Recognition of a KTSC domain by an antibody Fv

A site made of helices and their adjoining loops, mixing nonpolar side chains with hydroxyls, carboxylates and exposed backbone, poses a double problem: a binder must fit its shape and compensate the polar groups that it takes out of water. Here the site lay on a bacterial KTSC domain-containing protein, and the binders were a series of antibody Fv variants. All structures and outcomes were computed, with no affinity measurements behind them.

Target sequence: MYMNRIPVSSSNLASVGYDPGTQSLEVEFLHGGIYRYSGVPSSIYDGLMAADSHGTYFDRYVKKAGYSYQKIR

Starting Fv, numbered sequentially along each chain: VH: QVQLVQSGAEVKKPGASVKVSCKASGYTSTSRVIHWVRQAPGQGLEWMGYIIMFIDLTNYHQNFKDRVTMTRDTSISTAYMELSRLRSDDTAVYYCARLGLTAYGGMVFDPWGQGTTVTVSS VL: DIVMSQSPSSLSASVGDRVTITCKSSQSVLLEKFGLNVLAWYQQKPGKSPKLLIYWADKLDSGVPDRFSGSGSGTDFTLTISSLQPEDFATYYCQQLYKPYTFGQGTKLEIK

Here is the predicted structure of the unmutated complex.
């Protein structure tokens, strides 16, 4: 997805984007791939951006939470 | 401990602008997300918006988006909130607060700055 | 915006009383995948900034006396003070952080 993804300092994640209107979270990985997660409340995104470790937060509150997702690149 | 220290009280005339600063300090002085909240005399707390410090990304409440600008200077760990075209009903205490995560992942506003009183009068 | 309605707007009580303050949200603040409510309670004394008491609706922040407790889920939440102390006379606010970001109007707790 466009320039709406924010670069982050992480060992696993390259960038993160969020659209509150669609509740979509986009994550770009350093090792390749961009994934879109659906039905993600904005509080999850806000917590991710506030977290000391973006990767640890993402794993616990996005990946293991079981939100529907699709690879988009 | 992170502490948030705000600039001093301001007295302004209607139509002017005010810019309030919020400096993070302490052992872990980097704050990632700073929120601004105001409280008119005798009234409750009103959320104004936030800024994500490391990328200068903002999200403003609809009621303020035409008049508020939130900025930062990461070199001095300082966030700013500027409110323009001031009216008498903008008289309030303006707080900054960090969006923090507790040890159990809970999202909270903690800590808060001490508040900055802005008085708008003719 | 999610509207947060507190009840009562004010109350008078004596030291030692049990006090209950309620907060209702216009929409659920439950993160269903986690069973966690994104709701916090703050105490504010005159001339001071708010102080965090409770997060996740029912978890006490570090250093908060255990006479404070929170309960509720979804849209209906309660702050309880089991035995009021003199330092508890203040204004209390609930806040939802499910999506940006609203406070209840406050409940002023005064000495009788």
């Amino acid at each position: 997805m466009y320039m709406n993804r924010i670069p982050v300092s992480s060992s696993n994640l390259a960038s993160v984007g969020y659209d509150p209107g669609t509740q979509s979270l986009e994550v770009e990985f350093l090792h390749g791939g961009i994934y879109r997660y659906s039905g993600v409340p904005s509080s999850i995104y806000d917590g991710l951006m506030a977290a000391d470790s973006h990767g640890t937060y993402f794993d616990r509150y996005v990946k293991k939470a079981g939100y529907s997702y699709q690879k988009i690149r | 401990q992170v502490q948030l220290v705000q600039s001093g009280a301001e007295v302004k005339k209607p139509g002017a602008s005010v810019k309030v600063s919020c400096k993070a300090s302490g052992y872990t002085s980097t704050s990632r997300v700073i929120h601004w909240v105001r409280q008119a005399p005798g009234q409750g707390l009103e959320w104004m918006g936030y800024i994500i410090m490391f990328i200068d990304l903002t999200n403003y409440h609809q009621n303020f988006k035409d008049r508020v600008t939130m900025t930062r200077d990461t070199s001095i760990s300082t966030a700013y909130m500027e409110l323009s075209r001031l009216r008498s009903d903008d008289t309030a205490v303006y707080y900054c607060a960090r969006l923090g995560l507790t040890a159990y992942g809970g999202m909270v506003f903690d800590p808060w700055g001490q508040g900055t009183t802005v008085t708008v009068s003719s | 915006d999610i509207v947060m309605s507190q009840s009562p707007s004010s109350l008078s009580a004596s030291v030692g009383d049990r006090v209950t303050i309620t907060c209702k949200s216009s929409q659920s603040v439950l993160l269903e995948k986690f069973g966690l409510n994104v709701l916090a309670w703050y105490q504010q004394k005159p001339g001071k900034s708010p102080k965090l008491l409770i997060y996740w609706a029912d978890k006490l922040d570090s250093g908060v006396p255990d006479r404070f407790s929170g309960s509720g889920s979804g849209t209906d939440f309660t702050l309880t003070i089991s035995s009021l102390q003199p330092e508890d006379f203040a204004t209390y606010y609930c806040q939802q952080l499910y999506k940006p970001y609203t406070f209840g109007q406050g409940t002023k707790l005064e000495i009788k």

The mutant heavy R32H ranked worse than the starting design. In CDR-H1, the arginine had lain along target A50, A51 and D52 and hydrogen-bonded to the backbone of the latter two. The histidine could not be placed reliably, but it was probably too short to make the same bonds.

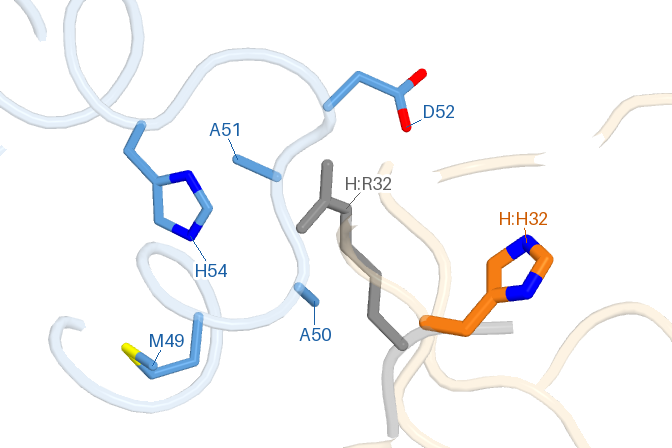
Heavy R32H beside target A50, A51 and D52, with the old side chain gray, the new one orange and target residues blue. These views use one predicted model apiece and draw its polar contacts as dashes; a bond that most other predictions lack is treated as absent in the text.

Light V38H + L97S was also a poorer predicted binder than the start. Both original residues, in CDR-L1 and CDR-L3 respectively, had only grazed target S43. Neither replacement had a well-defined position, so the contacts left the loss unexplained.

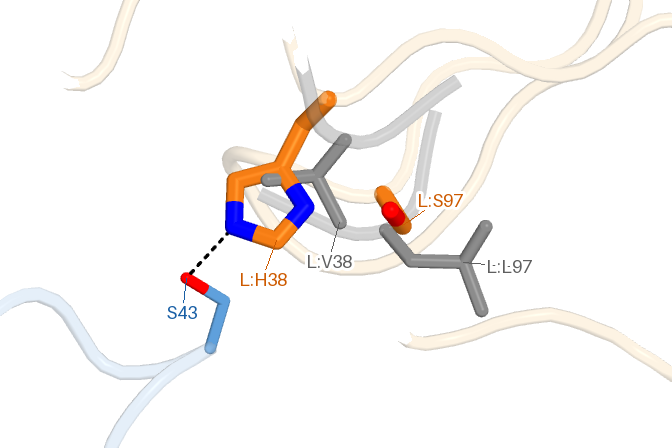
Light V38H + L97S near target S43.

With light K99D, predicted affinity was higher, and this mutant became the current lead. The CDR-L3 lysine had scarcely reached target S42, whereas aspartate formed a hydrogen bond to it. A hydrogen-bond acceptor apparently suited this serine better than a long, flexible cation.

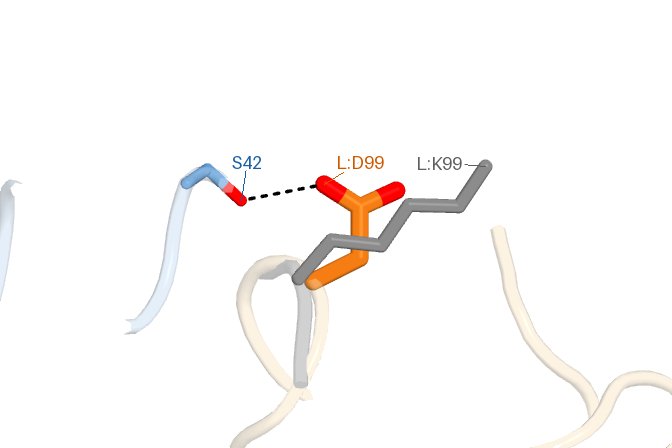
Light K99D beside target S42.

Heavy M107L strengthened the modelled interaction further and was kept. Methionine in CDR-H3 had rested on target S43, D46 and G47, and leucine retained only the first two. The gain therefore did not show in the contacts, although a less flexible side chain may cost less to immobilize against a helix.

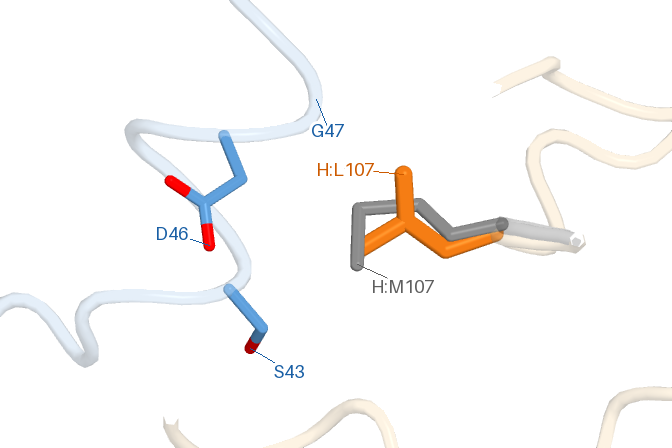
Heavy M107L with target S43, D46 and G47.

Heavy F54W + light K33S ranked far worse than the current lead. The CDR-H2 phenylalanine had leaned on target H54, while the CDR-L1 lysine had touched target Y67 and bonded to the backbone of target G66. Neither new side chain could be located with confidence. Excess bulk at one position or lost reach at the other could have been responsible.

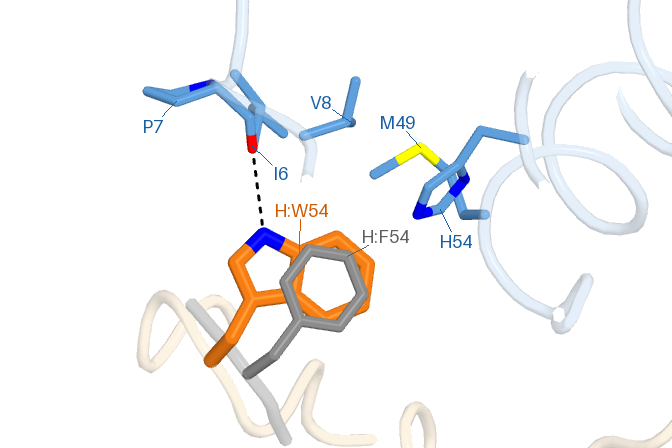
Heavy F54W among target I6, V8, M49 and H54.

Light L31V was expected to hurt binding and was dropped. Leucine in CDR-L1 had sat against target P41 and I44, but valine merely brushed target S43, I44 and Y67. A hydrogen bond from heavy R32 to target H54 also disappeared. The nonpolar patch seemed to need the extra length of leucine.

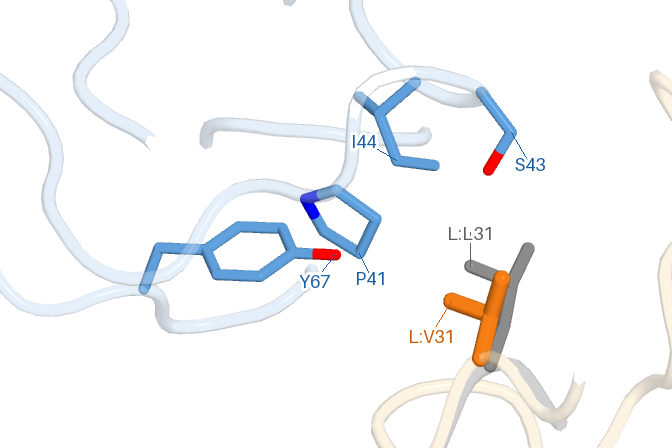
Light L31V with target P41, S43, I44 and Y67.

Heavy I55A gave a better predicted binder and was carried forward. Alanine kept the contact that isoleucine had made with target I6, and its CDR-H2 neighbor, heavy F54, gained one with target V8. Removing the branched side chain may have given that ring room to settle.

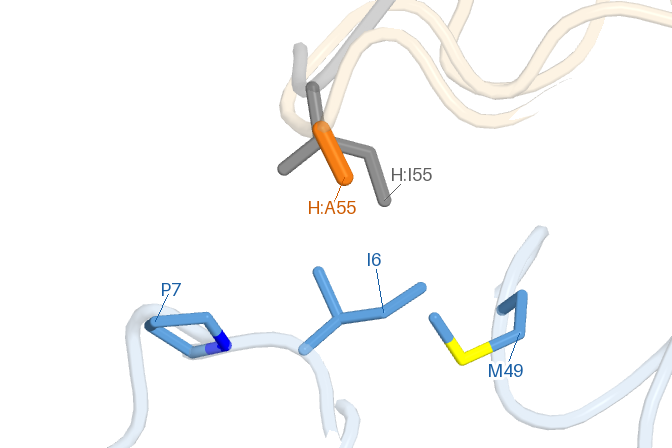
Heavy I55A near target I6, P7 and M49.

Heavy L57S + Y104D ranked better again and became the current lead. Serine in CDR-H2 loosened the contact with target I6. In CDR-H3, a glancing tyrosine contact with target Y61 gave way to a hydrogen bond from the aspartate's backbone. Light K33 gained a bond to the target G66 backbone, while light Y98 lost one to target S42. The new bonds plausibly outweighed the losses, but neither mutation could be credited alone.

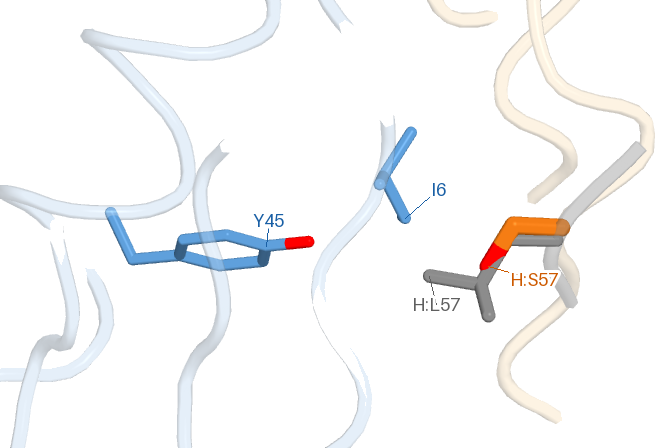
Heavy L57S with target I6 and Y45.

For light L31S + K33L, predicted affinity was far lower. Serine gave up the packing on target P41 and I44. Leucine at light position 33 touched target Y61 and A65, but lost the lysine's contact with target Y67 and had no amine to offer the target G66 backbone. The bond from heavy D104 to target Y61 also went, as did contacts of heavy L101 and light F34. Gains at heavy S57 and light Y98 evidently could not offset the disruption.

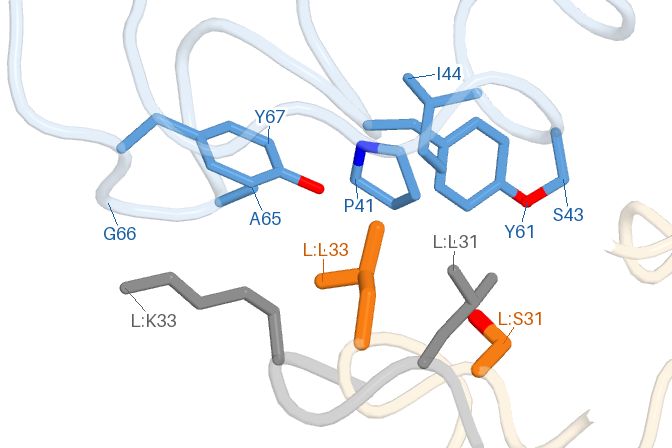
Light L31S + K33L with target P41, I44, Y61, A65, G66 and Y67.

The single mutation heavy G105K made the modelled interaction much weaker. Glycine in CDR-H3 had just reached target Y61, and lysine found no lasting partner. Although light Y98 gained a backbone bond to target S43, the bonds from heavy D104 to target Y61 and from light K33 to target G66 were lost. The loop may have depended on glycine's small size or backbone freedom.

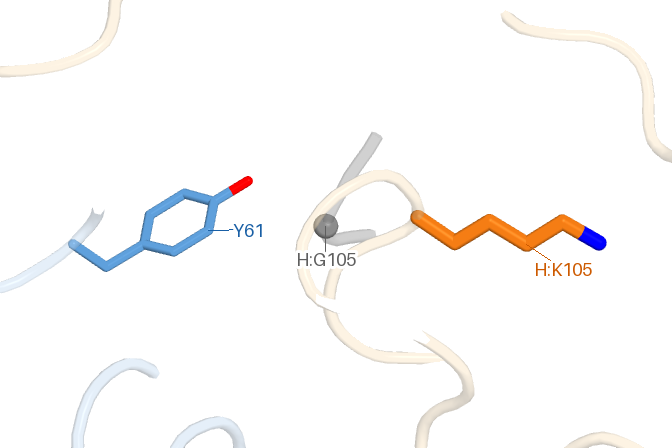
Heavy G105K near target Y61.

Light F34W ranked worse than the current lead. Phenylalanine in CDR-L1 had fitted among target I44, Y61 and A65, and tryptophan traded target I44 for R60. Heavy F54 picked up target I6, but the larger ring presumably sat less well in its own nonpolar niche.

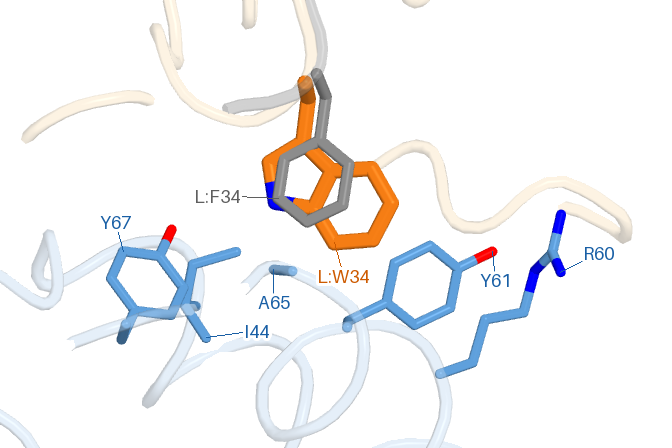
Light F34W among target I44, R60, Y61 and A65.

Heavy D104S + light Y101W was a poorer predicted binder and was not kept. Serine preserved the backbone bond to target Y61. In CDR-L3, however, the tyrosine's hydrogen bond to target D46 became a simple packing contact, and light K33 lost its bond to target G66. Covering a carboxylate while removing its partner was a plausible cost, though the two mutations were not separated.

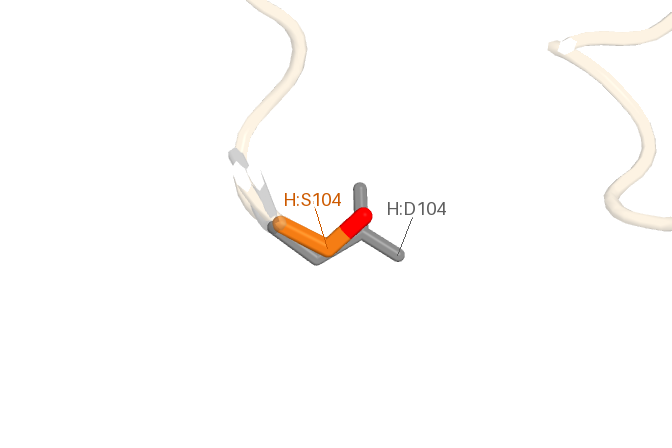
Close-up of heavy D104S.

Heavy I52P weakened the modelled interaction. Isoleucine in CDR-H2 had rested on target M49, whereas proline made no consistent contact. Heavy F54 also lost target V8 and H54, although heavy L101 gained target A50. Proline's constrained backbone may have shifted the loop and its aromatic ring.

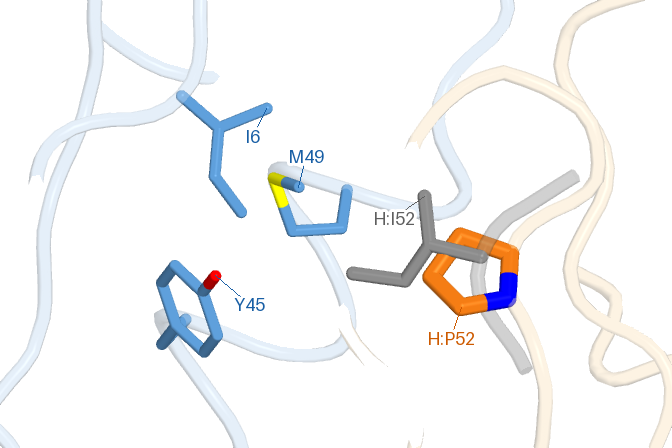
Heavy I52P near target I6, Y45 and M49.

For heavy D104W + light K33I, predicted affinity was lower. Tryptophan skimmed target Y61 without the backbone bond. Isoleucine still lay against target A65 and Y67 but could not bond to target G66, and light L31 slipped off target I44. Nonpolar bulk appeared to be a poor substitute for these hydrogen bonds.

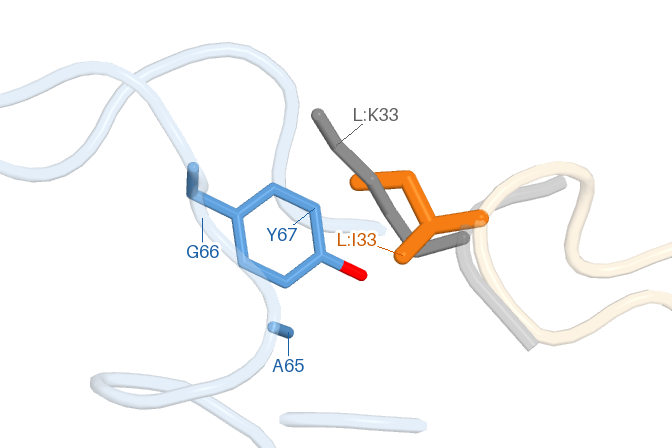
Light K33I with target A65, G66 and Y67.

Heavy D104T ranked about level with the current lead, so aspartate stayed. Threonine kept the backbone bond to target Y61, and light Y98 recovered its bond to target S42. The negative charge at this position thus seemed dispensable.

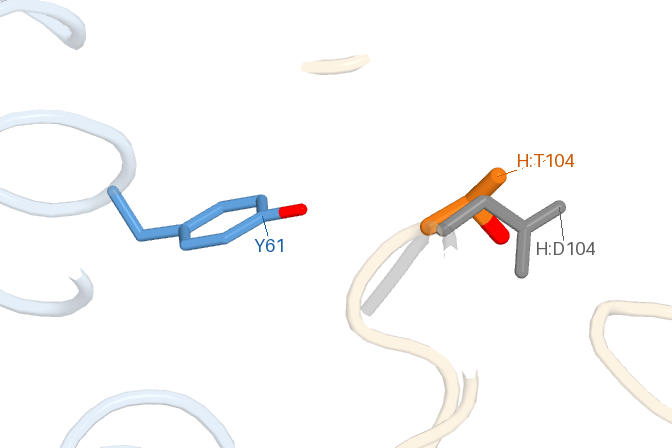
Heavy D104T beside target Y61.

Light Y98F + D99E was a better predicted binder and became the current lead. Phenylalanine kept the contact with target P41 and packed against target S43, whose hydrogen bond passed from the backbone of light residue 98 to that of light L97. Glutamate bonded to target S42 through its own backbone and lay against target S42 and D46. The added packing may have outweighed repulsion from that aspartate, but the share of each mutation was unknown.

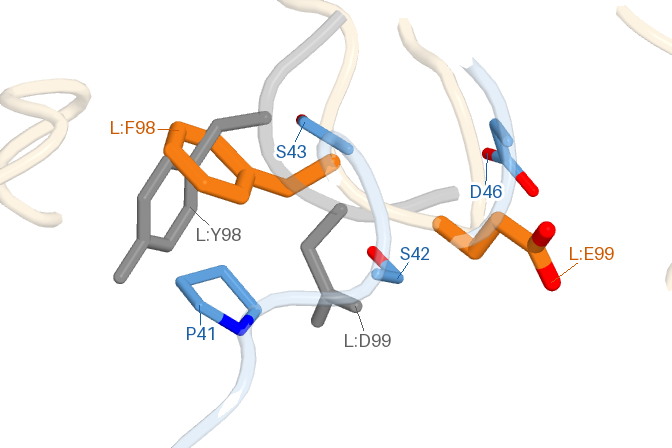
Light Y98F + D99E with target P41, S42, S43 and D46.

This mutant was the best of the series, ranking far better than the start, with a confidently predicted interface. It carried heavy I55A + L57S + Y104D + M107L and light Y98F + K99E.

Final Fv: VH: QVQLVQSGAEVKKPGASVKVSCKASGYTSTSRVIHWVRQAPGQGLEWMGYIIMFADSTNYHQNFKDRVTMTRDTSISTAYMELSRLRSDDTAVYYCARLGLTADGGLVFDPWGQGTTVTVSS VL: DIVMSQSPSSLSASVGDRVTITCKSSQSVLLEKFGLNVLAWYQQKPGKSPKLLIYWADKLDSGVPDRFSGSGSGTDFTLTISSLQPEDFATYYCQQLFEPYTFGQGTKLEIK

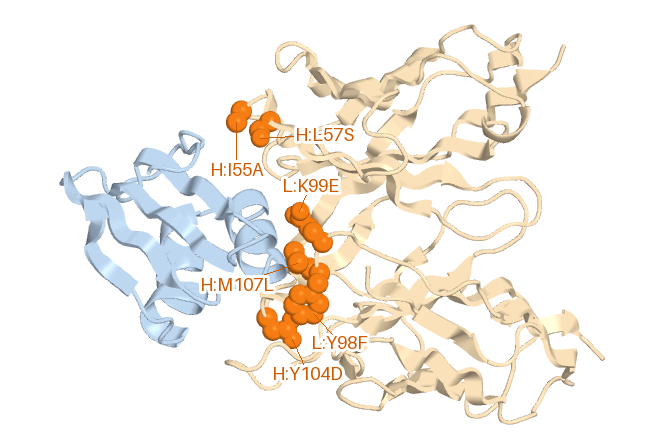
The final complex, with the target pale blue, the binder pale orange and side chains that differ from the start as orange spheres.

The predictions favored nonpolar side chains of closely matched size: light L31 on target P41 and I44, light F34 on target Y61 and A65, heavy I52 and F54 around target M49, and heavy L107 on target S43 and D46. Small residues sufficed at heavy 55 and 57, beside target I6. Around this packing, they favored hydrogen-bond donors with enough reach, heavy R32 and light K33 for exposed target backbone and light Y101 for target D46, along with an acidic residue at light 99 near target S42. Heavy 104 accepted aspartate or threonine, both of which kept its backbone bond to target Y61.

The changes to avoid, by the same predictions, were shortening light L31, removing those donors, and placing proline at heavy 52 or lysine at heavy G105. Every mutant that introduced tryptophan also ranked worse, although only light F34W tested it alone.